# Designing a minibinder for a Propionibacteriales GvpL/GvpF family gas vesicle protein

Target sequence: MSDVLVHVYGAIPASARLPGGLTGRLGRPIRLVGDDRLAVLVSDVDDDSRVRREDLLVHAHLLETVAEETTVIPTRFGVLVPDDDTVRREFLAHQRDHLLALLEAFDGCVQLTVHATYDEEEALREVLRRDPGLAAARESVDLSDTAAQLRLGEAVSRALTSLRETAADLVVDRLRPHALATSLNEVRGAFDVVSVALLVRRDDRAGLDAVVGDLKRQLSGQISVRYVGPQPPYAFLDHVVTGERSWA

Starting binder sequence: MKDPFYFIKNDLDLQEELFKKYIKKKNGSDEQKKELKLYLTYLRLFNKLVELDGDLSNFPGDIDEEEYKEKFPLIYDIFFDEDFYDLKKEALKN

Predicted starting complex, target first:
Amino acid sequence: MSDVLVHVYGAIPASARLPGGLTGRLGRPIRLVGDDRLAVLVSDVDDDSRVRREDLLVHAHLLETVAEETTVIPTRFGVLVPDDDTVRREFLAHQRDHLLALLEAFDGCVQLTVHATYDEEEALREVLRRDPGLAAARESVDLSDTAAQLRLGEAVSRALTSLRETAADLVVDRLRPHALATSLNEVRGAFDVVSVALLVRRDDRAGLDAVVGDLKRQLSGQISVRYVGPQPPYAFLDHVVTGERSWA
Amino acid sequence: MKDPFYFIKNDLDLQEELFKKYIKKKNGSDEQKKELKLYLTYLRLFNKLVELDGDLSNFPGDIDEEEYKEKFPLIYDIFFDEDFYDLKKEALKN
Repeated sequence: MSDVLVHVYGAIPASARLPGGLTGRLGRPIRLVGDDRLAVLVSDVDDDSRVRREDLLVHAHLLETVAEETTVIPTRFGVLVPDDDTVRREFLAHQRDHLLALLEAFDGCVQLTVHATYDEEEALREVLRRDPGLAAARESVDLSDTAAQLRLGEAVSRALTSLRETAADLVVDRLRPHALATSLNEVRGAFDVVSVALLVRRDDRAGLDAVVGDLKRQLSGQISVRYVGPQPPYAFLDHVVTGERSWA
Repeated sequence: MKDPFYFIKNDLDLQEELFKKYIKKKNGSDEQKKELKLYLTYLRLFNKLVELDGDLSNFPGDIDEEEYKEKFPLIYDIFFDEDFYDLKKEALKN
């Protein structure tokens, strides 16, 4: 027949109930390959189409939808295998006990993620307010002197790092009491404050939701706060199956 | 004006594009990529700081080559490489 491949998304308990009509990459229907205790979320892919960035978003959205209903142990993005027999061999046999242990460990849990980012102008105003030497340097800078420009940029970079670290500590300290565990994600932008993953029980997240709402109001105008989830427990899978077995 | 990159200095997006093309074309080192990131970060933050409250007047083109070379030796070397100069000429044809 065809060059059908199988795209693998994650593992759930066999007893899980999912909403109908779930779709994956390219709008393909989601189906389960499973046994008496474990099921793997998959979809068919008709060709060797290159994986696109949009496919990442579809993968993530599907897993978030599933995470609302049941514990899901995610695969890394882009796992393609030749057929269902490979899914059974790799996930339902080779990794069965590991996946079942993870499903048990995270039973009833989801990840939520909080991203905080400084408003650029407010951050720069605060840096200038806190550092009179930097404010004076800004007022006297020679716009023809590139070395002086780089020195000022470096000083701003260091001051922003200090400012962001202080704000990050405040945000994390407010969130931590409302989560079972926290994990810091890497941040890259000069105005990014923090990205923190929070592990919570699905039925006990109201406290966290309330604190995030408080933070959004209290920091409005200075720091924007995004609240994402529920997600699979990505940040808390120390032994997630990435790299332990070849699945391509 | 003695700044060989005067037009690029005033357009950090074009400057970033040209350096990235050069480094990619030359299969450049991780050190060059890291130094480029730092160089562009400092210049973008400088611009954001002086543009705060909407006033960035008079942007002359002189460069202190010795201090620049000392702080960013890898980027300095790229400035004067013939292949980078050719990329700049090609970009400025438009």

All structures and effects described here were computed, and none was confirmed by experiment.

## Round 1

Y39L/F46Q altered the binder's second helix, where Y39 rested against target L150 and F46 against target V141, L143, Q149 and L152. The predicted effect was strongly negative, and the variant could not be placed reliably. A polar amide probably suited that largely hydrophobic patch poorly, although either replacement could have been responsible.

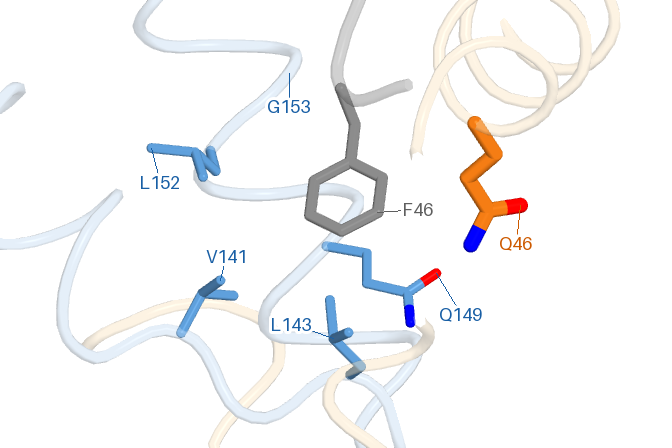
F46Q overlaid on the earlier pose near target V141, L143, Q149 and L152, with the old side chain gray, the new one orange and target residues blue. In every panel, a dashed line is a polar contact in that particular model; the text follows the consensus of the predictions, so the two can differ.

## Round 2

F46W/L49D/F59V/I63Q combined F46 with L49, which lay among target L128, R138, L152 and V156, and two loop residues: F59 touched target L143 and I63 grazed target T146. The variant ranked lower, with an uncertain binding mode. Burying aspartate among aliphatic side chains was one plausible cost.

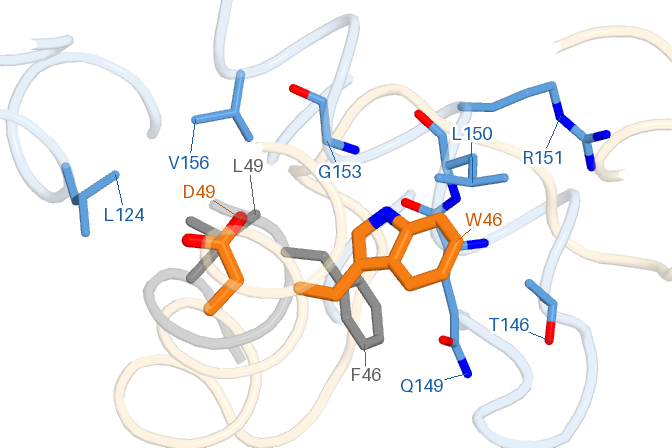
F46W and L49D overlaid on the earlier pose near target L124, Q149, L150 and V156.

## Round 3

F5K replaced a loop residue with no lasting target contact. The calculation favored it, and it became the working design. K5 also stayed clear of the target, while binder L49 gained contact with target L124. Any benefit was presumably indirect.

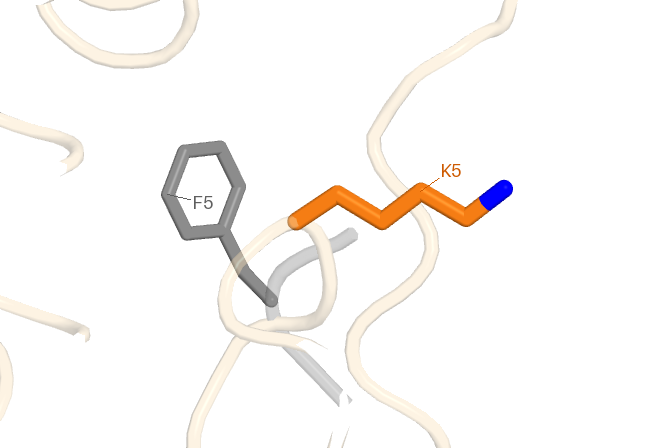
F5K, with the old binder overlaid on the new pose and no target residue close enough to draw.

## Round 4

E17D/Y42V paired a first-helix position outside the interface with Y42, which lay across target G153, E154 and S157. This ranked far lower and yielded no dependable complex. Glycine leaves room on a helix surface that a ring can cover, and valine may have been too short to do so.

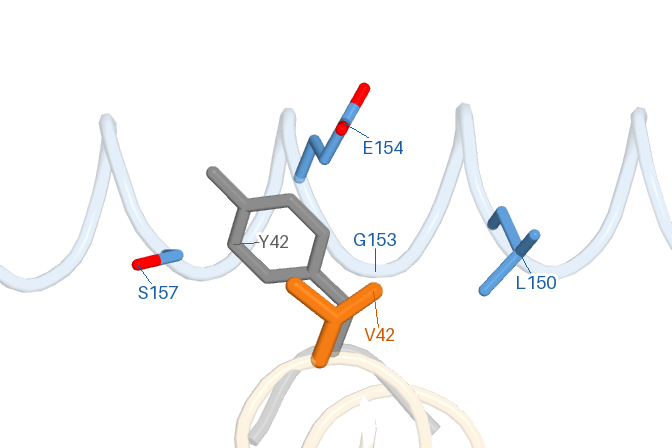
Y42V beside target G153, E154 and S157.

## Round 5

In K5F/Q32E/L45N/F79Y, only L45 had steadily touched the target, at V156, S157, L160, A190 and F191. The set was computed to be highly unfavorable, and its placement was unresolved. Asparagine probably matched this greasy patch poorly, but the set also undid the favored F5K.

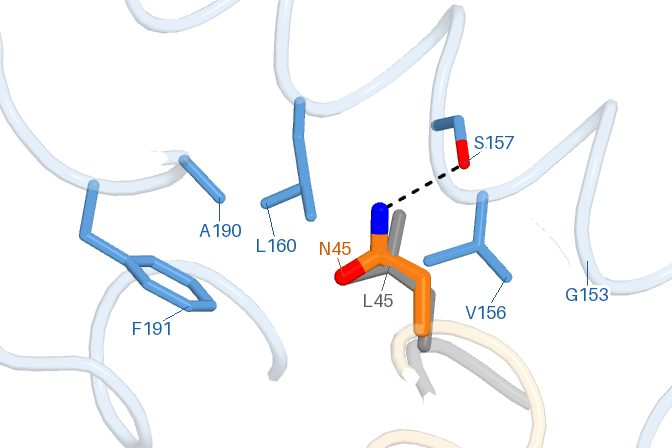
L45N near target V156, L160, A190 and F191.

## Round 6

L52F enlarged a second-helix residue lying against target E121, L124 and R125. It was expected to hurt. The ring kept those neighbors, reached target L128 and added a backbone hydrogen bond with target R138. Binder Y68 gained target T146, but binder L49 lost target L124, so the ring may have disturbed its neighbor's fit.

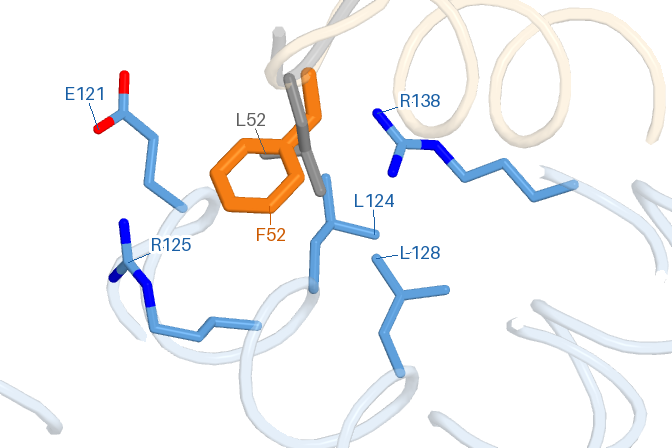
L52F among target E121, L124, R125, L128 and R138.

## Round 7

F46Y/F59Y/K71A/F72L changed the F46 contact, F59's glancing touch on target L143, K71's salt bridge to target E154 and F72's contact with target L150. The calculation strongly disfavored it and gave no trustworthy pose. Alanine could not preserve the bridge, and a hydroxyl at 46 may have been hard to bury.

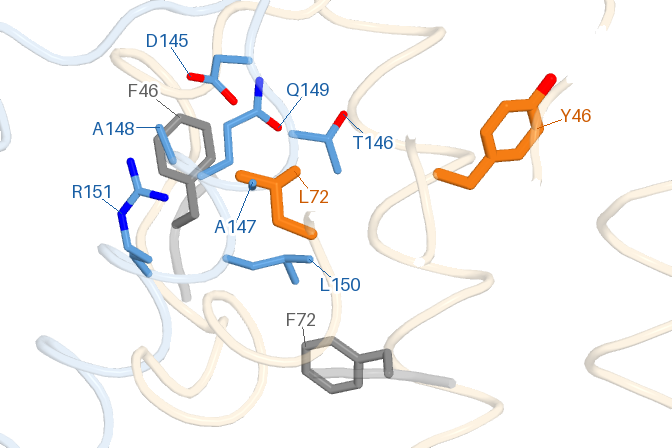
F46Y and F72L overlaid on the earlier pose near target Q149, L150 and R151.

## Round 8

Y42N changed only the ring covering target G153, E154 and S157. Its predicted effect was negative. N42 retained the first two contacts but lost S157, and binder L49 lost target L124. A new backbone hydrogen bond between binder D62 and target T146 apparently could not offset the reduced coverage.

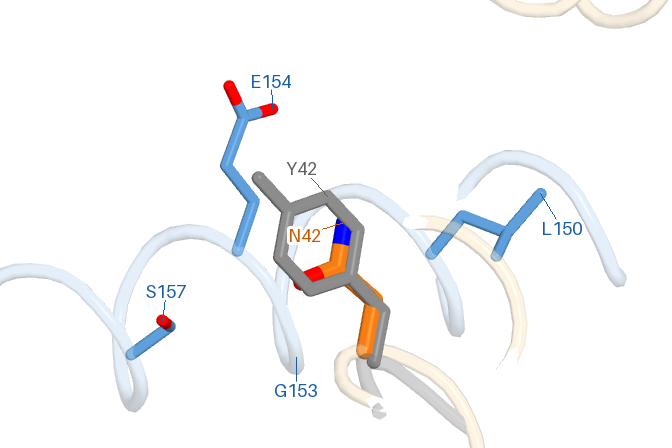
Y42N beside target G153, E154 and S157.

## Round 9

P60G/K71R replaced a loop proline that brushed target S144 and the third-helix lysine paired with target E154. The pair ranked higher and was carried forward. R71 kept the salt bridge, and G60 formed a backbone-to-backbone hydrogen bond with target L143. Glycine's flexibility and free backbone NH may have let the loop settle closer, though this round could not separate the two replacements.

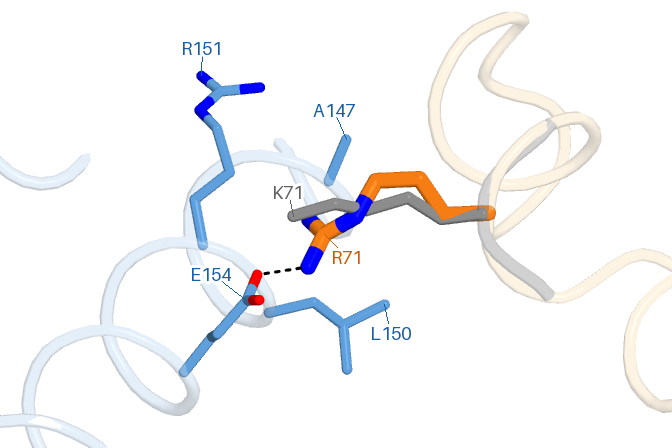
K71R near target R151 and E154.

## Round 10

Y42V/L52N again replaced the ring over target G153, along with the leucine against target E121, L124 and R125. The predicted effect was sharply negative, with no clear binding arrangement. Both replacements removed nonpolar surface, a likely cost, though neither was tested alone.

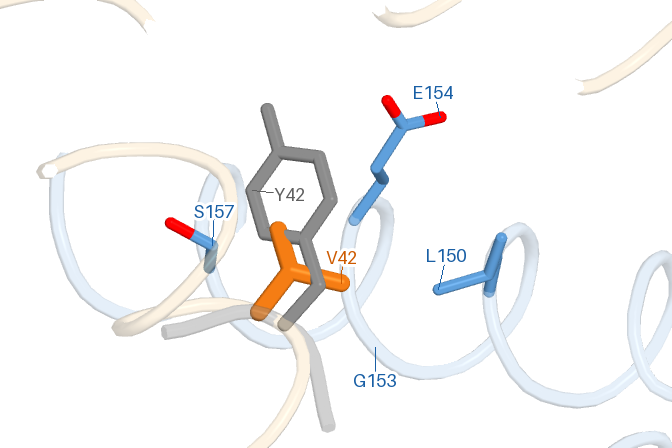
Y42V near target L150, G153, E154 and S157.

## Round 11

P4K/L49F/L52F/D62E changed the noncontacting P4, the loop residue D62, which had a backbone hydrogen bond with target T146, and two leucines. L49 touched target L124, L128, R138, L152 and V156, while L52 touched target E121, L124 and R125. The combination was computed to be favorable and became the working design.

F49 exchanged target L124 for L134, and F52 added target L128. K4 remained outside the interface, E62 kept the T146 bond, binder D64 gained another to T146, and binder L45 lost target V156. Because L52F alone had been disfavored, the two rings may have filled this hydrophobic region better together, but no replacement could be credited individually.

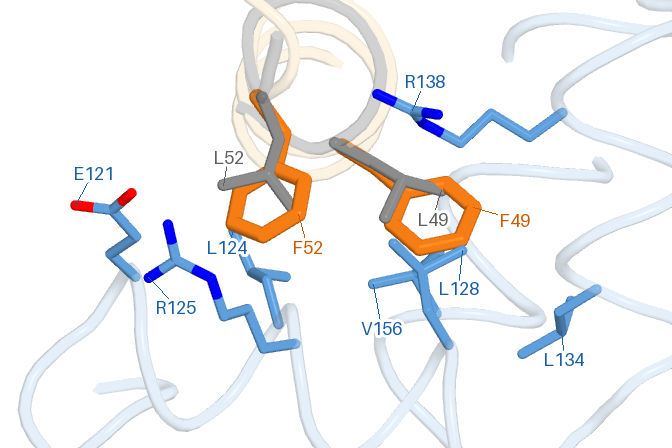
L49F and L52F among target L124, L128, L134, R138 and V156.

## Round 12

D30E/F59I altered a second-helix residue away from the target and the loop ring now touching target L143 and Q149. The pair was disfavored by the calculation. E30 made no steady contact, I59 retained only L143, and binder G60 lost its backbone hydrogen bond to target Q149. Isoleucine probably lacked the ring's reach.

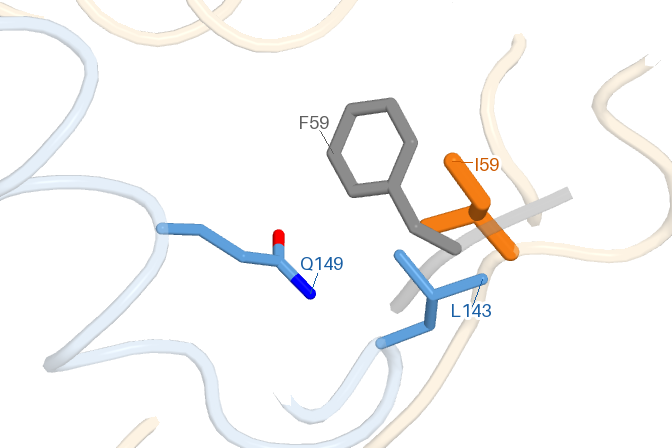
F59I beside target L143 and Q149.

## Round 13

L18V shortened a first-helix residue that had no persistent target contact. It ranked much lower. V18 likewise stayed off the target, yet binder F59 and G60 lost target Q149, and binder D64 lost its bond to target T146. Binder E62 gained a backbone bond with target S144. Altered packing within the binder might have shifted the loop, but the contacts did not establish a cause.

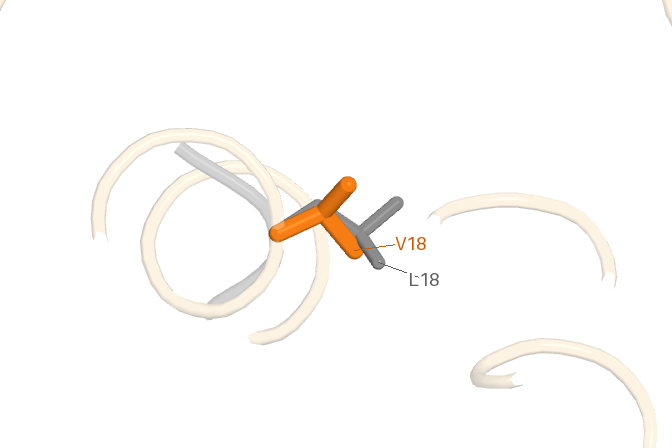
L18V, with no target residue near enough to be shown.

## Round 14

Y39V/F49W/D53V/E62S changed Y39 against target L150, F49 in the hydrophobic region around target L128, D53's salt bridge to target R138 and E62's backbone bond with target T146. It was expected to hurt considerably, and no convincing complex emerged. Valine removed the bridging charge, and tryptophan may have been too bulky.

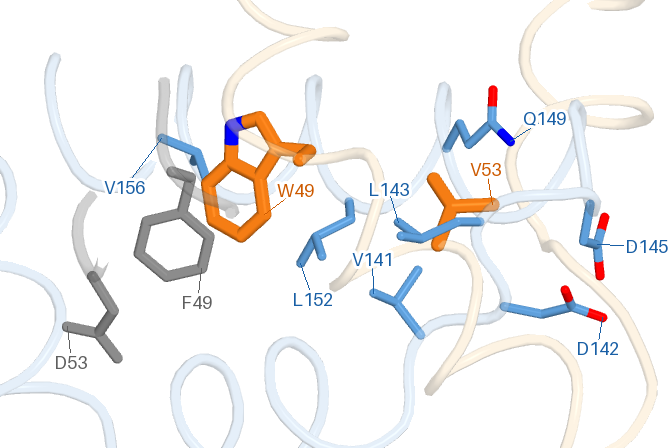
F49W and D53V overlaid on the earlier pose near target V141, L143, L152 and V156.

## Round 15

K37W/L45F/F46N/D53E replaced K37, which skimmed target R188, L45 beside target L160 and F191, F46 beside target V141 and L152, and D53, the partner of target R138. The set was computed to be very unfavorable, leaving the binder's position in doubt. Losing the ring at 46 was a plausible cause among several.

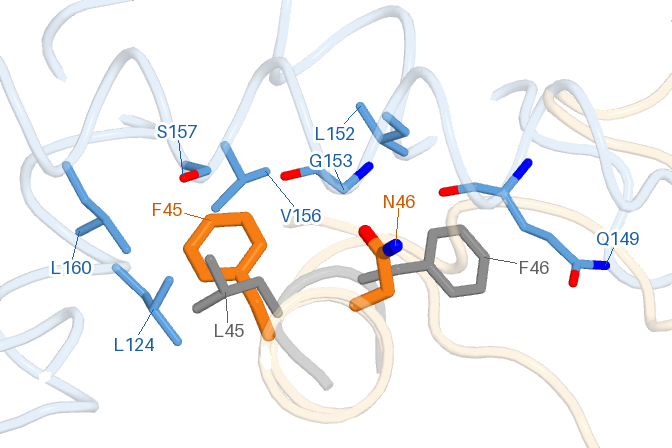
L45F and F46N overlaid on the earlier pose near target Q149, L152, V156 and L160.

## Round 16

F59I alone replaced the ring against target L143 and Q149. The variant ranked lower. I59 again touched only L143, and binder G60 lost its hydrogen bonds to both target residues. F59I was thus sufficient for a predicted loss without D30E, suggesting that the ring helped position the neighboring backbone.

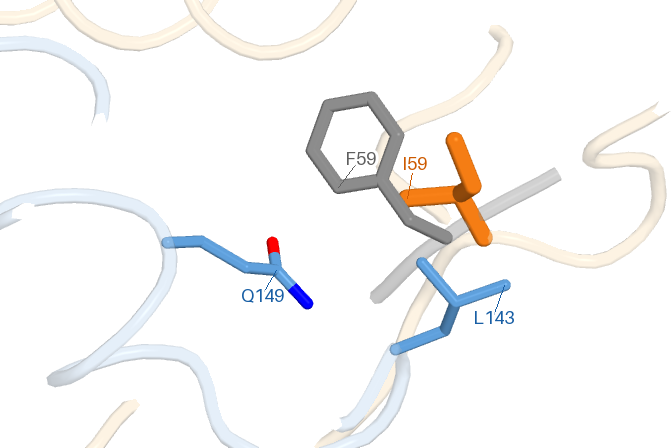
F59I on its own, next to target L143 and Q149.

## Round 17

G60P restored proline where glycine's backbone hydrogen-bonded with target L143 and Q149. The calculation heavily disfavored it. P60 held no steady target contact, binder F59 lost target Q149, and binder E62 and D64 lost their bonds to target T146, although binder F52 gained a backbone bond with target R138. Proline's rigidity and missing NH probably disrupted the loop, supporting a role for P60G in round 9.

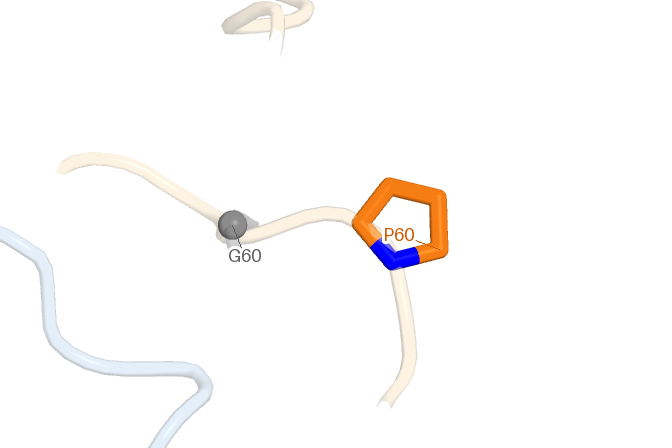
G60P, with the old binder overlaid on the new pose and no target residue within drawing range.

## The final design and what the target favors

The best design came from round 11 and carried P4K/F5K/L49F/L52F/P60G/D62E/K71R. It ranked far higher than the start, with a confidently predicted interface.

Final binder sequence: MKDKKYFIKNDLDLQEELFKKYIKKKNGSDEQKKELKLYLTYLRLFNKFVEFDGDLSNFGGEIDEEEYKERFPLIYDIFFDEDFYDLKKEALKN

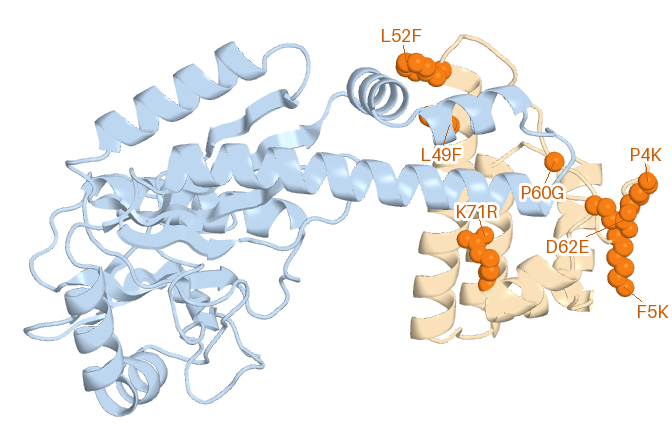
The final complex, with the target pale blue, the binder pale orange and side chains differing from the start as orange spheres.

The predictions favored a broadly hydrophobic face on the binder's second helix: Y42 over target G153, L45 against target L160 and F191, F46 against target V141, L143 and L152, and F49 together with F52 around target L128. Binder Y39, L43, Y68 and F72 surrounded target L150. Charged partners bordered these patches, with binder K48, D53, E67 and R71 meeting target E120, R138, R151 and E154, respectively.

In the binder's loop, the calculation preferred a ring at 59 and glycine at 60, with backbone hydrogen bonds linking positions 60, 62 and 64 to target L143, Q149 and T146. Away from the interface, it preferred lysine at 5 and leucine at 18.

The clearest replacements to avoid were those disfavored singly: Y42N, F59I, G60P, L18V, and L52F without its round 11 companions. Polar replacements at binder positions 45, 46, 49 and 52 also accompanied predicted losses, but only in combinations, so their individual costs remained uncertain.